# Fitting a minibinder to a MIF4G domain

How does a small protein cover a greasy patch that has charged groups running through it? The site considered here, on the MIF4G domain of CBP80/20-dependent translation initiation factor from *Xenopus tropicalis*, mixes leucines, methionines and a proline with arginines and acidic residues. Burying the nonpolar groups is favorable, but stripping water from a charge is costly unless a polar partner takes its place.

The target sequence is: IEILNSMRNNSSDVDYKLTTFMAEAQNSANSEEMLGEIVKTIYQKAVTDRSFAHTAAKLCDRMALFMVEGTKFRSLLLNMLQKDFSIREEMHRSDVERWLGFITFLCEVFGTMRSNMAEPFRVLVCPIYTCLRELLQSEDVKEDAVLCCSMELQSAGRLLEDQLPEMMSELLATARDKMLCPSESMLTRSLLLEVIELHANS

The starting minibinder, 75 residues long, is: SPRLSLQDMDLILRAMKAYDFSDEQIFNFLRQIPDDQLVILRRIAREKFGLERFMRLNRKFLRENGKEDVLRRVS

A model of the two together, with the target as the first chain:
Amino acid sequence: IEILNSMRNNSSDVDYKLTTFMAEAQNSANSEEMLGEIVKTIYQKAVTDRSFAHTAAKLCDRMALFMVEGTKFRSLLLNMLQKDFSIREEMHRSDVERWLGFITFLCEVFGTMRSNMAEPFRVLVCPIYTCLRELLQSEDVKEDAVLCCSMELQSAGRLLEDQLPEMMSELLATARDKMLCPSESMLTRSLLLEVIELHANS
Amino acid sequence: SPRLSLQDMDLILRAMKAYDFSDEQIFNFLRQIPDDQLVILRRIAREKFGLERFMRLNRKFLRENGKEDVLRRVS
Repeated sequence: IEILNSMRNNSSDVDYKLTTFMAEAQNSANSEEMLGEIVKTIYQKAVTDRSFAHTAAKLCDRMALFMVEGTKFRSLLLNMLQKDFSIREEMHRSDVERWLGFITFLCEVFGTMRSNMAEPFRVLVCPIYTCLRELLQSEDVKEDAVLCCSMELQSAGRLLEDQLPEMMSELLATARDKMLCPSESMLTRSLLLEVIELHANS
Repeated sequence: SPRLSLQDMDLILRAMKAYDFSDEQIFNFLRQIPDDQLVILRRIAREKFGLERFMRLNRKFLRENGKEDVLRRVS
């Protein structure tokens, strides 16, 4: 726990701290309940601090196959993501920062973690497209939501398009509509254009 | 009704030149633009970007919505 709080988006220091955290977690996780608490601790920090989300996804990838009592780290993580996806509308209403943090972490997990076959987790593709469309349609945190959508598409958009190109086309049509809305800020419009440019020549 | 800056107009028209916006998207956009800004927007589209498709769609929009007065100002 204390190691996680000391982690920042510092590239040089993060690998050492990730390795140290993994060793301590593997030594201390003697039961499925303890493994669950480790996953929850990482998860909670990831969704409440978006600057940690990418680092959290890297940690989760390194720990993905760690197993206690027949239960894998990865399985517990994916269950937590599924639970939060199912309640995302309530999350948006009650805690918009956690809603943005959840979507950020979900996308970072998809972009970072791979199966034993070196494939992205296809089960996450439709939930991610759903969340990205909801970000673009947000009325209460417009600029922050579009920035979140843009940043995650820049990092994971190619993977999403490879998996389900029809939903990317639909998402881009939404982005084009938003870009044309006169009430959007210049920053938002510029971010939407960058997204459209990234996918126009695929 | 929100108004576009010149920078907004430039970015939008640059995007329309480079990427395939649908006719319906362009018509929905034009419905939101005040007449005085339509004049400015059409001038930039013609003079800076040479957007023939946009100009054609804009004329169609103005005619179908009974805005021939705006057409005369932007001919």

All structures and binding outcomes here are computational predictions, with no experimental measurements behind them.

In the starting model, the binder's first helix sets Q7, L11, I12, A15 and M16 against a surface formed by target M179, L180, M186, R189 and L193, while binder D8 makes a salt bridge with R189. The following loop puts Y19 near target L193 and E197, and F21 on target R176 and L180. From helix 2, Q25 hydrogen-bonds to target R176, D177 and the backbone of A173, while F29 and Q32 rest on target L180 and P182, respectively.

Every mutation is in the binder. Each variant is built on, and compared with, the best design so far, called the parent sequence.

## 1. L11K/Q25R/I33V

With L11K/Q25R/I33V, is binding to the target tightened or loosened? Loosened, the prediction says.

In the parent, L11 nestles among target M179, M186, R189 and L193, Q25 supplies hydrogen bonds, and loop residue I33 grazes target P182. The variant cannot be placed reliably. Adding positive charges beside target R189 and R176 is a plausible cause, though the mutations cannot be judged separately.

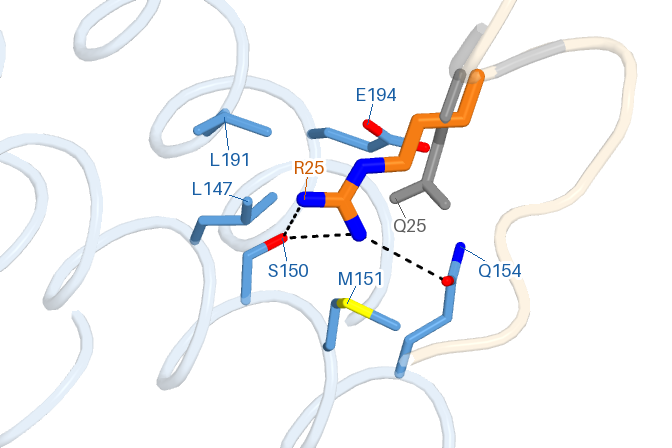
Q25R, with the old binder overlaid on the new pose, shows the old side chain in gray, the new in orange, and target residues including M151, Q154 and E194 in blue. Dashes in these pictures mark polar contacts in a single prediction; the text follows the consensus of the predictions, so the two can differ.

## 2. Y19A/R53K

Does Y19A/R53K weaken or strengthen the binder's grip? It weakens the predicted grip.

Y19 lies against target L193, I196, E197 and A200 and hydrogen-bonds to E197, whereas R53 in helix 4 has no stable contact. Alanine lacks both ring and hydroxyl, which may matter in this parent, but the variant has no dependable pose in which to check.

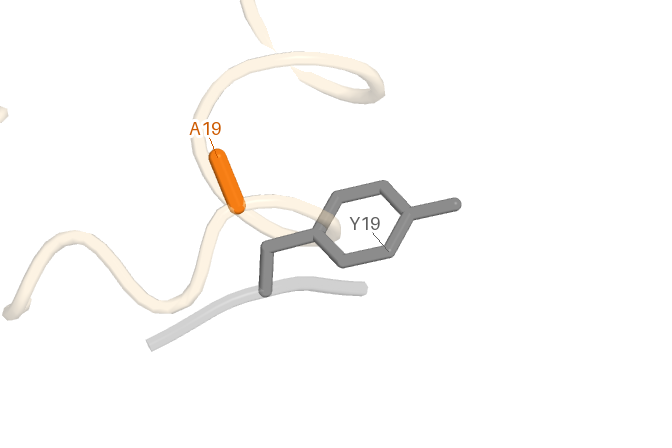
Y19A is shown with the old binder overlaid on the new pose and no target residue close enough to draw.

## 3. L4V/R14F/F21I

Can L4V/R14F/F21I out-bind the parent sequence? No, it is predicted to fall short.

Beforehand, L4 in the opening loop touches target P182, R14 in helix 1 brushes L193, and F21 covers R176 and L180. Afterward, the binding geometry is uncertain. Valine and isoleucine branch close to the backbone and may not reach the surfaces that leucine and a flat aromatic ring can cover.

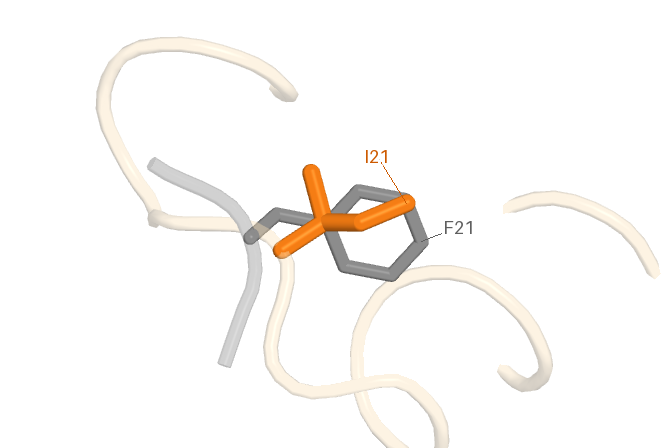
F21I appears with the old binder superimposed on the new pose and no target residue in drawing range.

## 4. F27Y/R42Y

Would F27Y/R42Y outcompete the parent sequence for the target? Yes, it is expected to, and it becomes the new parent.

Neither position 27 in helix 2 nor position 42 in helix 3 holds a steady contact, before or after. The interface shifts nonetheless: binder R14 settles on target L193, and Y19 now leans on and hydrogen-bonds to target R176. Meanwhile L11 leaves target M179, and I12 and M16 draw back from L180. The benefit seems indirect, perhaps arising from how the binder's helices sit together.

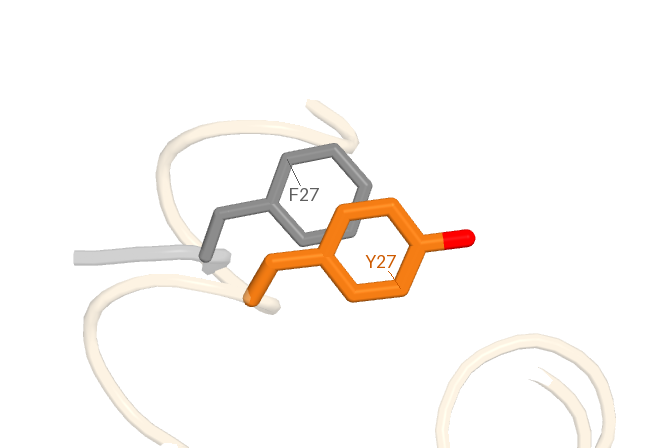
F27Y is seen close up, with no target residue near enough to draw.

## 5. L11I/Y19F

With L11I/Y19F, does binding tighten or loosen? It loosens in the model.

Position 11 keeps target R189 and trades S190 for M186. Without the hydroxyl, F19 gives up the hydrogen bond to target R176 and lies against L193, I196, E197 and A200 instead. Binder I12 regains target L180, but R14 loses L193. The relocated ring may be displacing R14, although the isoleucine could share the blame.

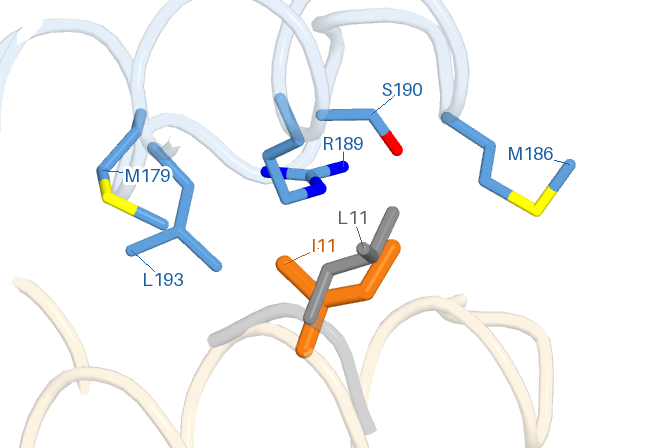
L11I is shown among target M179, M186, R189, S190 and L193.

## 6. Q7K/Y19L

Does Q7K/Y19L strengthen or weaken the hold on the target? It is computed to weaken it.

The parent's Q7 rests on target M186 and its Y19 engages R176; the variant finds no convincing placement. Leucine cannot reproduce tyrosine's side-chain hydrogen bond, and lysine adds positive charge next to the pairing of binder D8 with target R189. Either could contribute.

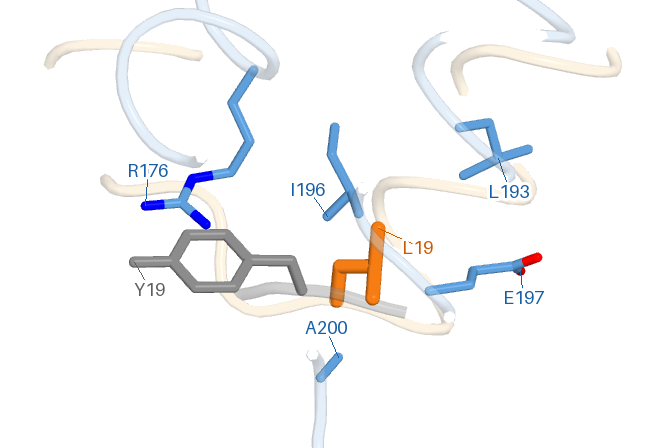
Y19L is shown with target R176, L193, I196, E197 and A200.

## 7. L11I/F21E

Can the L11I/F21E variant bind better than its parent? No, its predicted binding falls far short.

L11 ordinarily meets target R189 and S190, and F21 spreads across R176 and L180. Glutamate might seem a natural partner for that arginine, but no trustworthy pose emerges. A carboxylate is probably a poor cover for the neighboring leucine, whereas a ring suits both leucine and the hydrocarbon stretch of arginine.

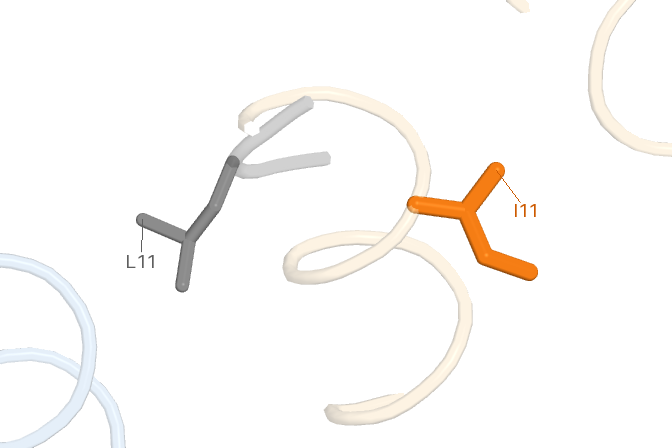
L11I is drawn with the old binder laid over the new pose and no target residue nearby.

## 8. I12F/Y19F

Would I12F/Y19F win the target from the parent sequence? No, it is expected to lose by a wide margin.

I12 sits against target R189, where a bulkier ring may crowd helix 1, and Y19F again removes the hydroxyl available to target R176. Since the variant's position on the target is unresolved, crowding remains a guess.

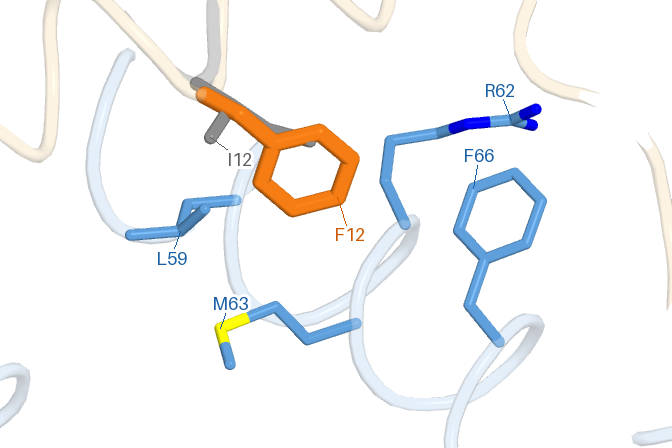
I12F appears beside target L59, R62, M63 and F66, with the old binder overlaid on the new pose.

## 9. P34S/R53K

With P34S/R53K, is binding tighter or looser? Tighter, according to the model, so both mutations are carried forward.

Position 34, in the loop after helix 2, and position 53, in helix 4, make no lasting target contact in either design, so contacts do not explain the gain. Serine allows more backbone freedom than proline, which might help the loop settle. Notice that R53K also appears in the losing second variant: a group's result need not apply to each member.

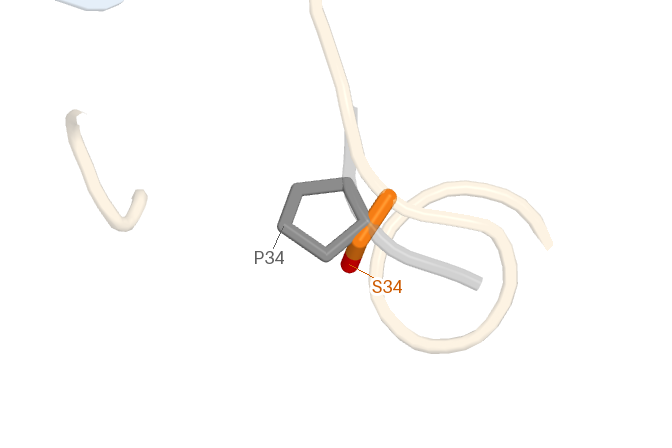
P34S is shown with no target residue within drawing distance.

## 10. R14M/M16L

Is the grip weakened or strengthened by R14M/M16L? Weakened, as modelled.

Within helix 1, M14 only skims target L193, on which R14 rests, while L16 remains as marginal against L180 as M16. Binder L11 picks up target M179, M186 and L193, but Y19 lets go of R176. The extra nonpolar contact apparently does not repay these losses, and arginine may be better suited to a spot near acidic target E197.

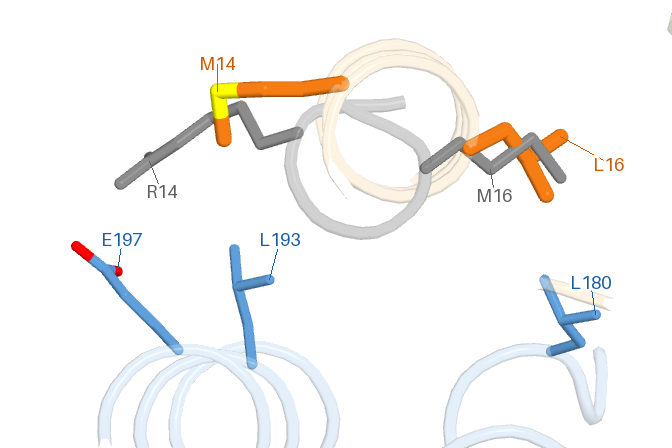
R14M and M16L are shown with target L180, L193 and E197.

## 11. I33N/D36E

Can I33N/D36E out-bind the parent sequence? No, the prediction is roughly a tie, and the parent is kept.

Asparagine gives up I33's faint contact with target P182. Position 36 in helix 3 keeps its negative charge and still has no steady partner on the target. Both changes are peripheral, which fits the lack of a clear effect.

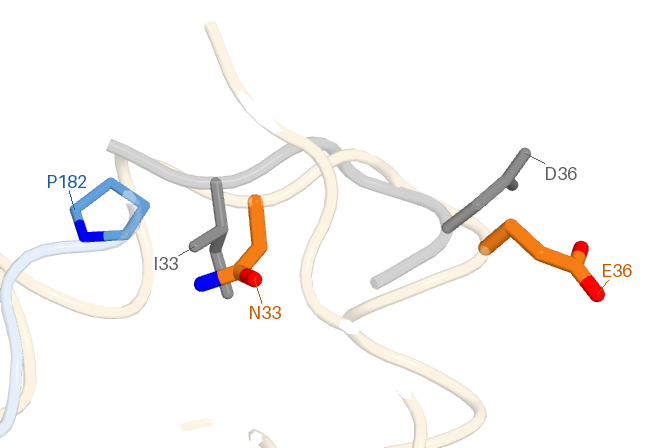
I33N and D36E are shown with target P182.

## 12. Q25F/Q32R

Would Q25F/Q32R outcompete its parent? No, it is predicted to lose heavily.

These helix 2 glutamines do different jobs: Q25 hydrogen-bonds to target D177, and Q32 lies on P182. The new contacts cannot be assigned with confidence. Phenylalanine could leave the aspartate covered but unpartnered, while arginine brings a charge that proline does nothing to offset.

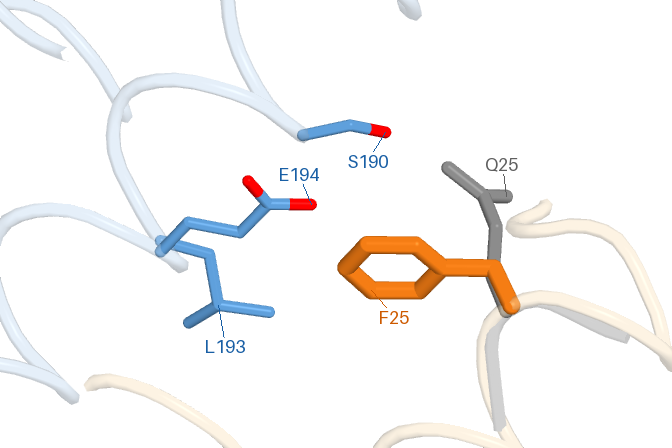
Q25F appears near target S190, L193 and E194, with the old binder superimposed on the new pose.

## 13. P2Y/L11Y/Q32I

With P2Y/L11Y/Q32I, is binding tightened or loosened? Greatly loosened, by the computed result.

Y2 in the opening loop preserves contact with target P182 and S183, and I32 stays on P182. Y11 reaches beyond target R189 to M186, S190 and L193, and binder D8 gains M186, but Y19 loses its hydrogen bond to R176. The contacts alone hardly explain so large a drop; the big ring at position 11 may touch more while fitting worse.

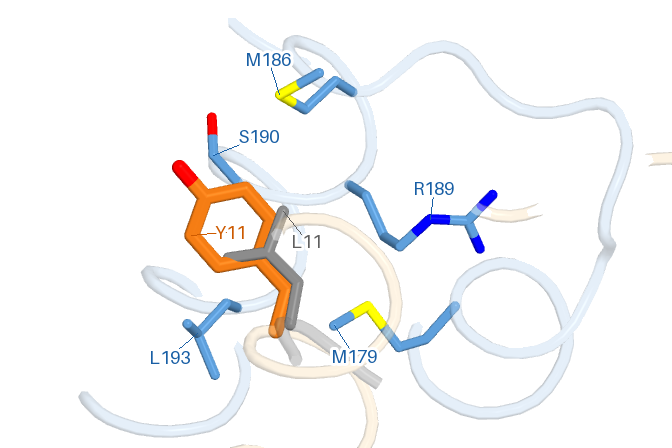
L11Y is shown among target M179, M186, R189, S190 and L193.

## 14. Y19F/Q25I

Does Y19F/Q25I weaken or strengthen the binder's hold? It weakens the predicted hold severely.

The mutations remove the polar groups that bond to target R176 and D177, and no well-defined complex results. Every replacement of Q25 so far belongs to a losing variant, which suggests that D177 needs its partner, although Q25 has not been changed alone.

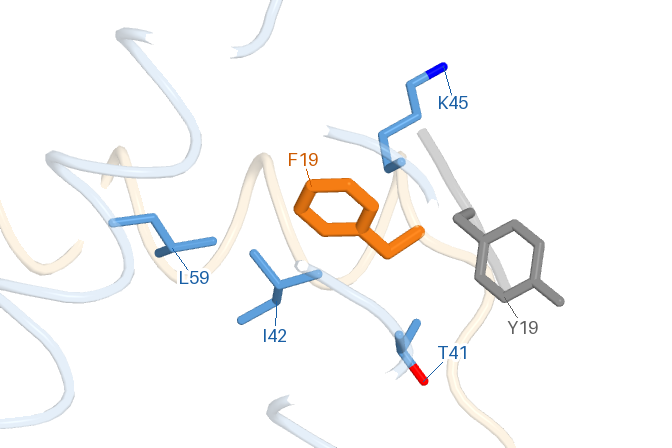
Y19F is drawn with target T41, I42, K45 and L59, the old binder being overlaid on the new pose.

## 15. Y19A/D36E/L62A

Can Y19A/D36E/L62A bind more tightly than the parent sequence? Yes, in the model it can, and all three mutations are kept.

A19 surrenders the hydrogen bond to target R176 and only grazes R176 and I196. Positions 36 and 62, in helices 3 and 4, still have no regular contact. In this design binder R14 forms a salt bridge with target E197, which may compensate. Because Y19A loses in the second variant, with another parent and companion mutation, its effect may depend on context, or the other changes here may outweigh a cost.

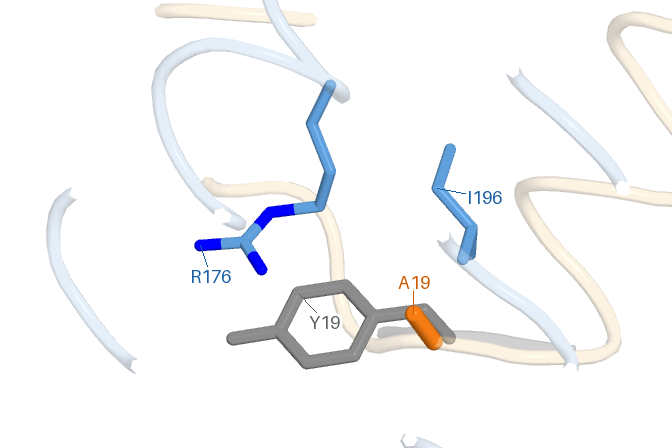
Y19A is shown with target R176 and I196.

## 16. D8F/R14Y

Would D8F/R14Y beat the parent sequence in a contest for the target? No, it is expected to trail far behind.

In the parent, D8 pairs with target R189, while R14 lies across L193 and pairs with E197. Aromatic rings can form neither salt bridge, and the variant has no reliable docking position. These charge pairs plausibly keep helix 1 in register.

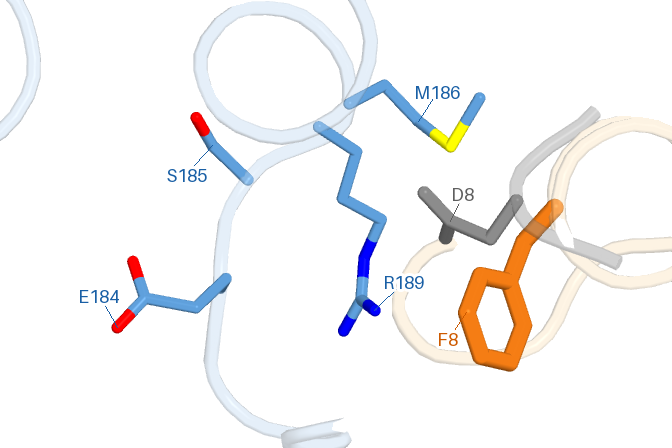
D8F is shown with target E184, S185, M186 and R189.

## 17. L4P/D8E/L11I

With L4P/D8E/L11I, does binding tighten or loosen? Seemingly neither, as predicted binding is about level, so the parent stays.

E8 retains the salt bridge to target R189 and also reaches M186, hydrogen-bonding to its backbone. I11 keeps R189 and exchanges S190 for M179 and L193. P4 leaves target P182 and just brushes R189, but binder S1, P2 and I12 gain target P182, S183 and M179, respectively. Keeping the acid and the aliphatic side chain may be what makes this reshuffle tolerable.

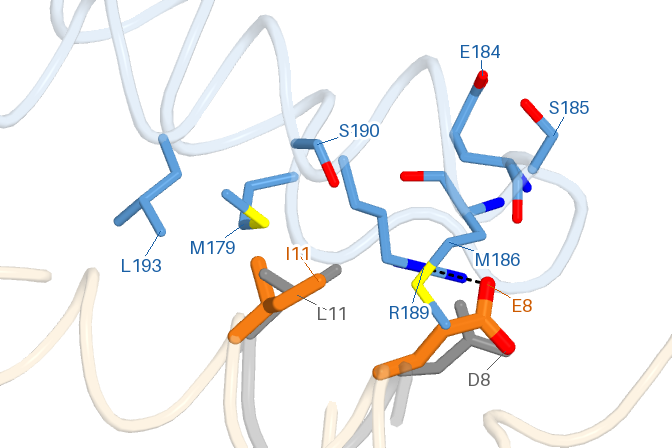
L11I and D8E are shown with target residues including M179, M186, R189 and L193.

## What this target wants from a binder

The best design is variant 15, which carries Y19A/F27Y/P34S/D36E/R42Y/R53K/L62A. It is predicted to bind far better than the starting design, with moderate confidence in its modelled interface.

Its sequence is: SPRLSLQDMDLILRAMKAADFSDEQIYNFLRQISDEQLVILYRIAREKFGLEKFMRLNRKFARENGKEDVLRRVS

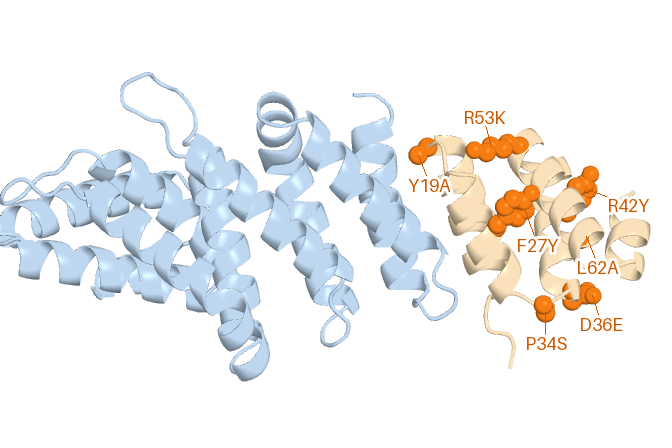
The whole final complex shows the target in pale blue and the binder in pale orange, with side chains that differ from the start as orange spheres.

The predictions favor nonpolar cover for the greasy patch: aromatic binder F21 and F29, along with M16, over target L180, small A15 against M179, and medium-sized aliphatic residues at positions 11 and 12 along target R189. At the edge, binder L4 and Q32 rest on target P182, and Q7 on M186.

They also favor partners for the target's charges: an acid at binder position 8 for R189, arginine at 14 for E197, and glutamine at 25 for D177. Position 19 can be as small as alanine in the final background.

Variants that put aromatic rings in place of those polar partners, introduce charge at 11 or 21, or enlarge 11 or 12 fare worse in the models, though each of these lessons rests on combined mutations. Every retained mutation except Y19A lies outside the steady interface, so the predictions favor preserving the central contacts while varying the scaffold that presents them.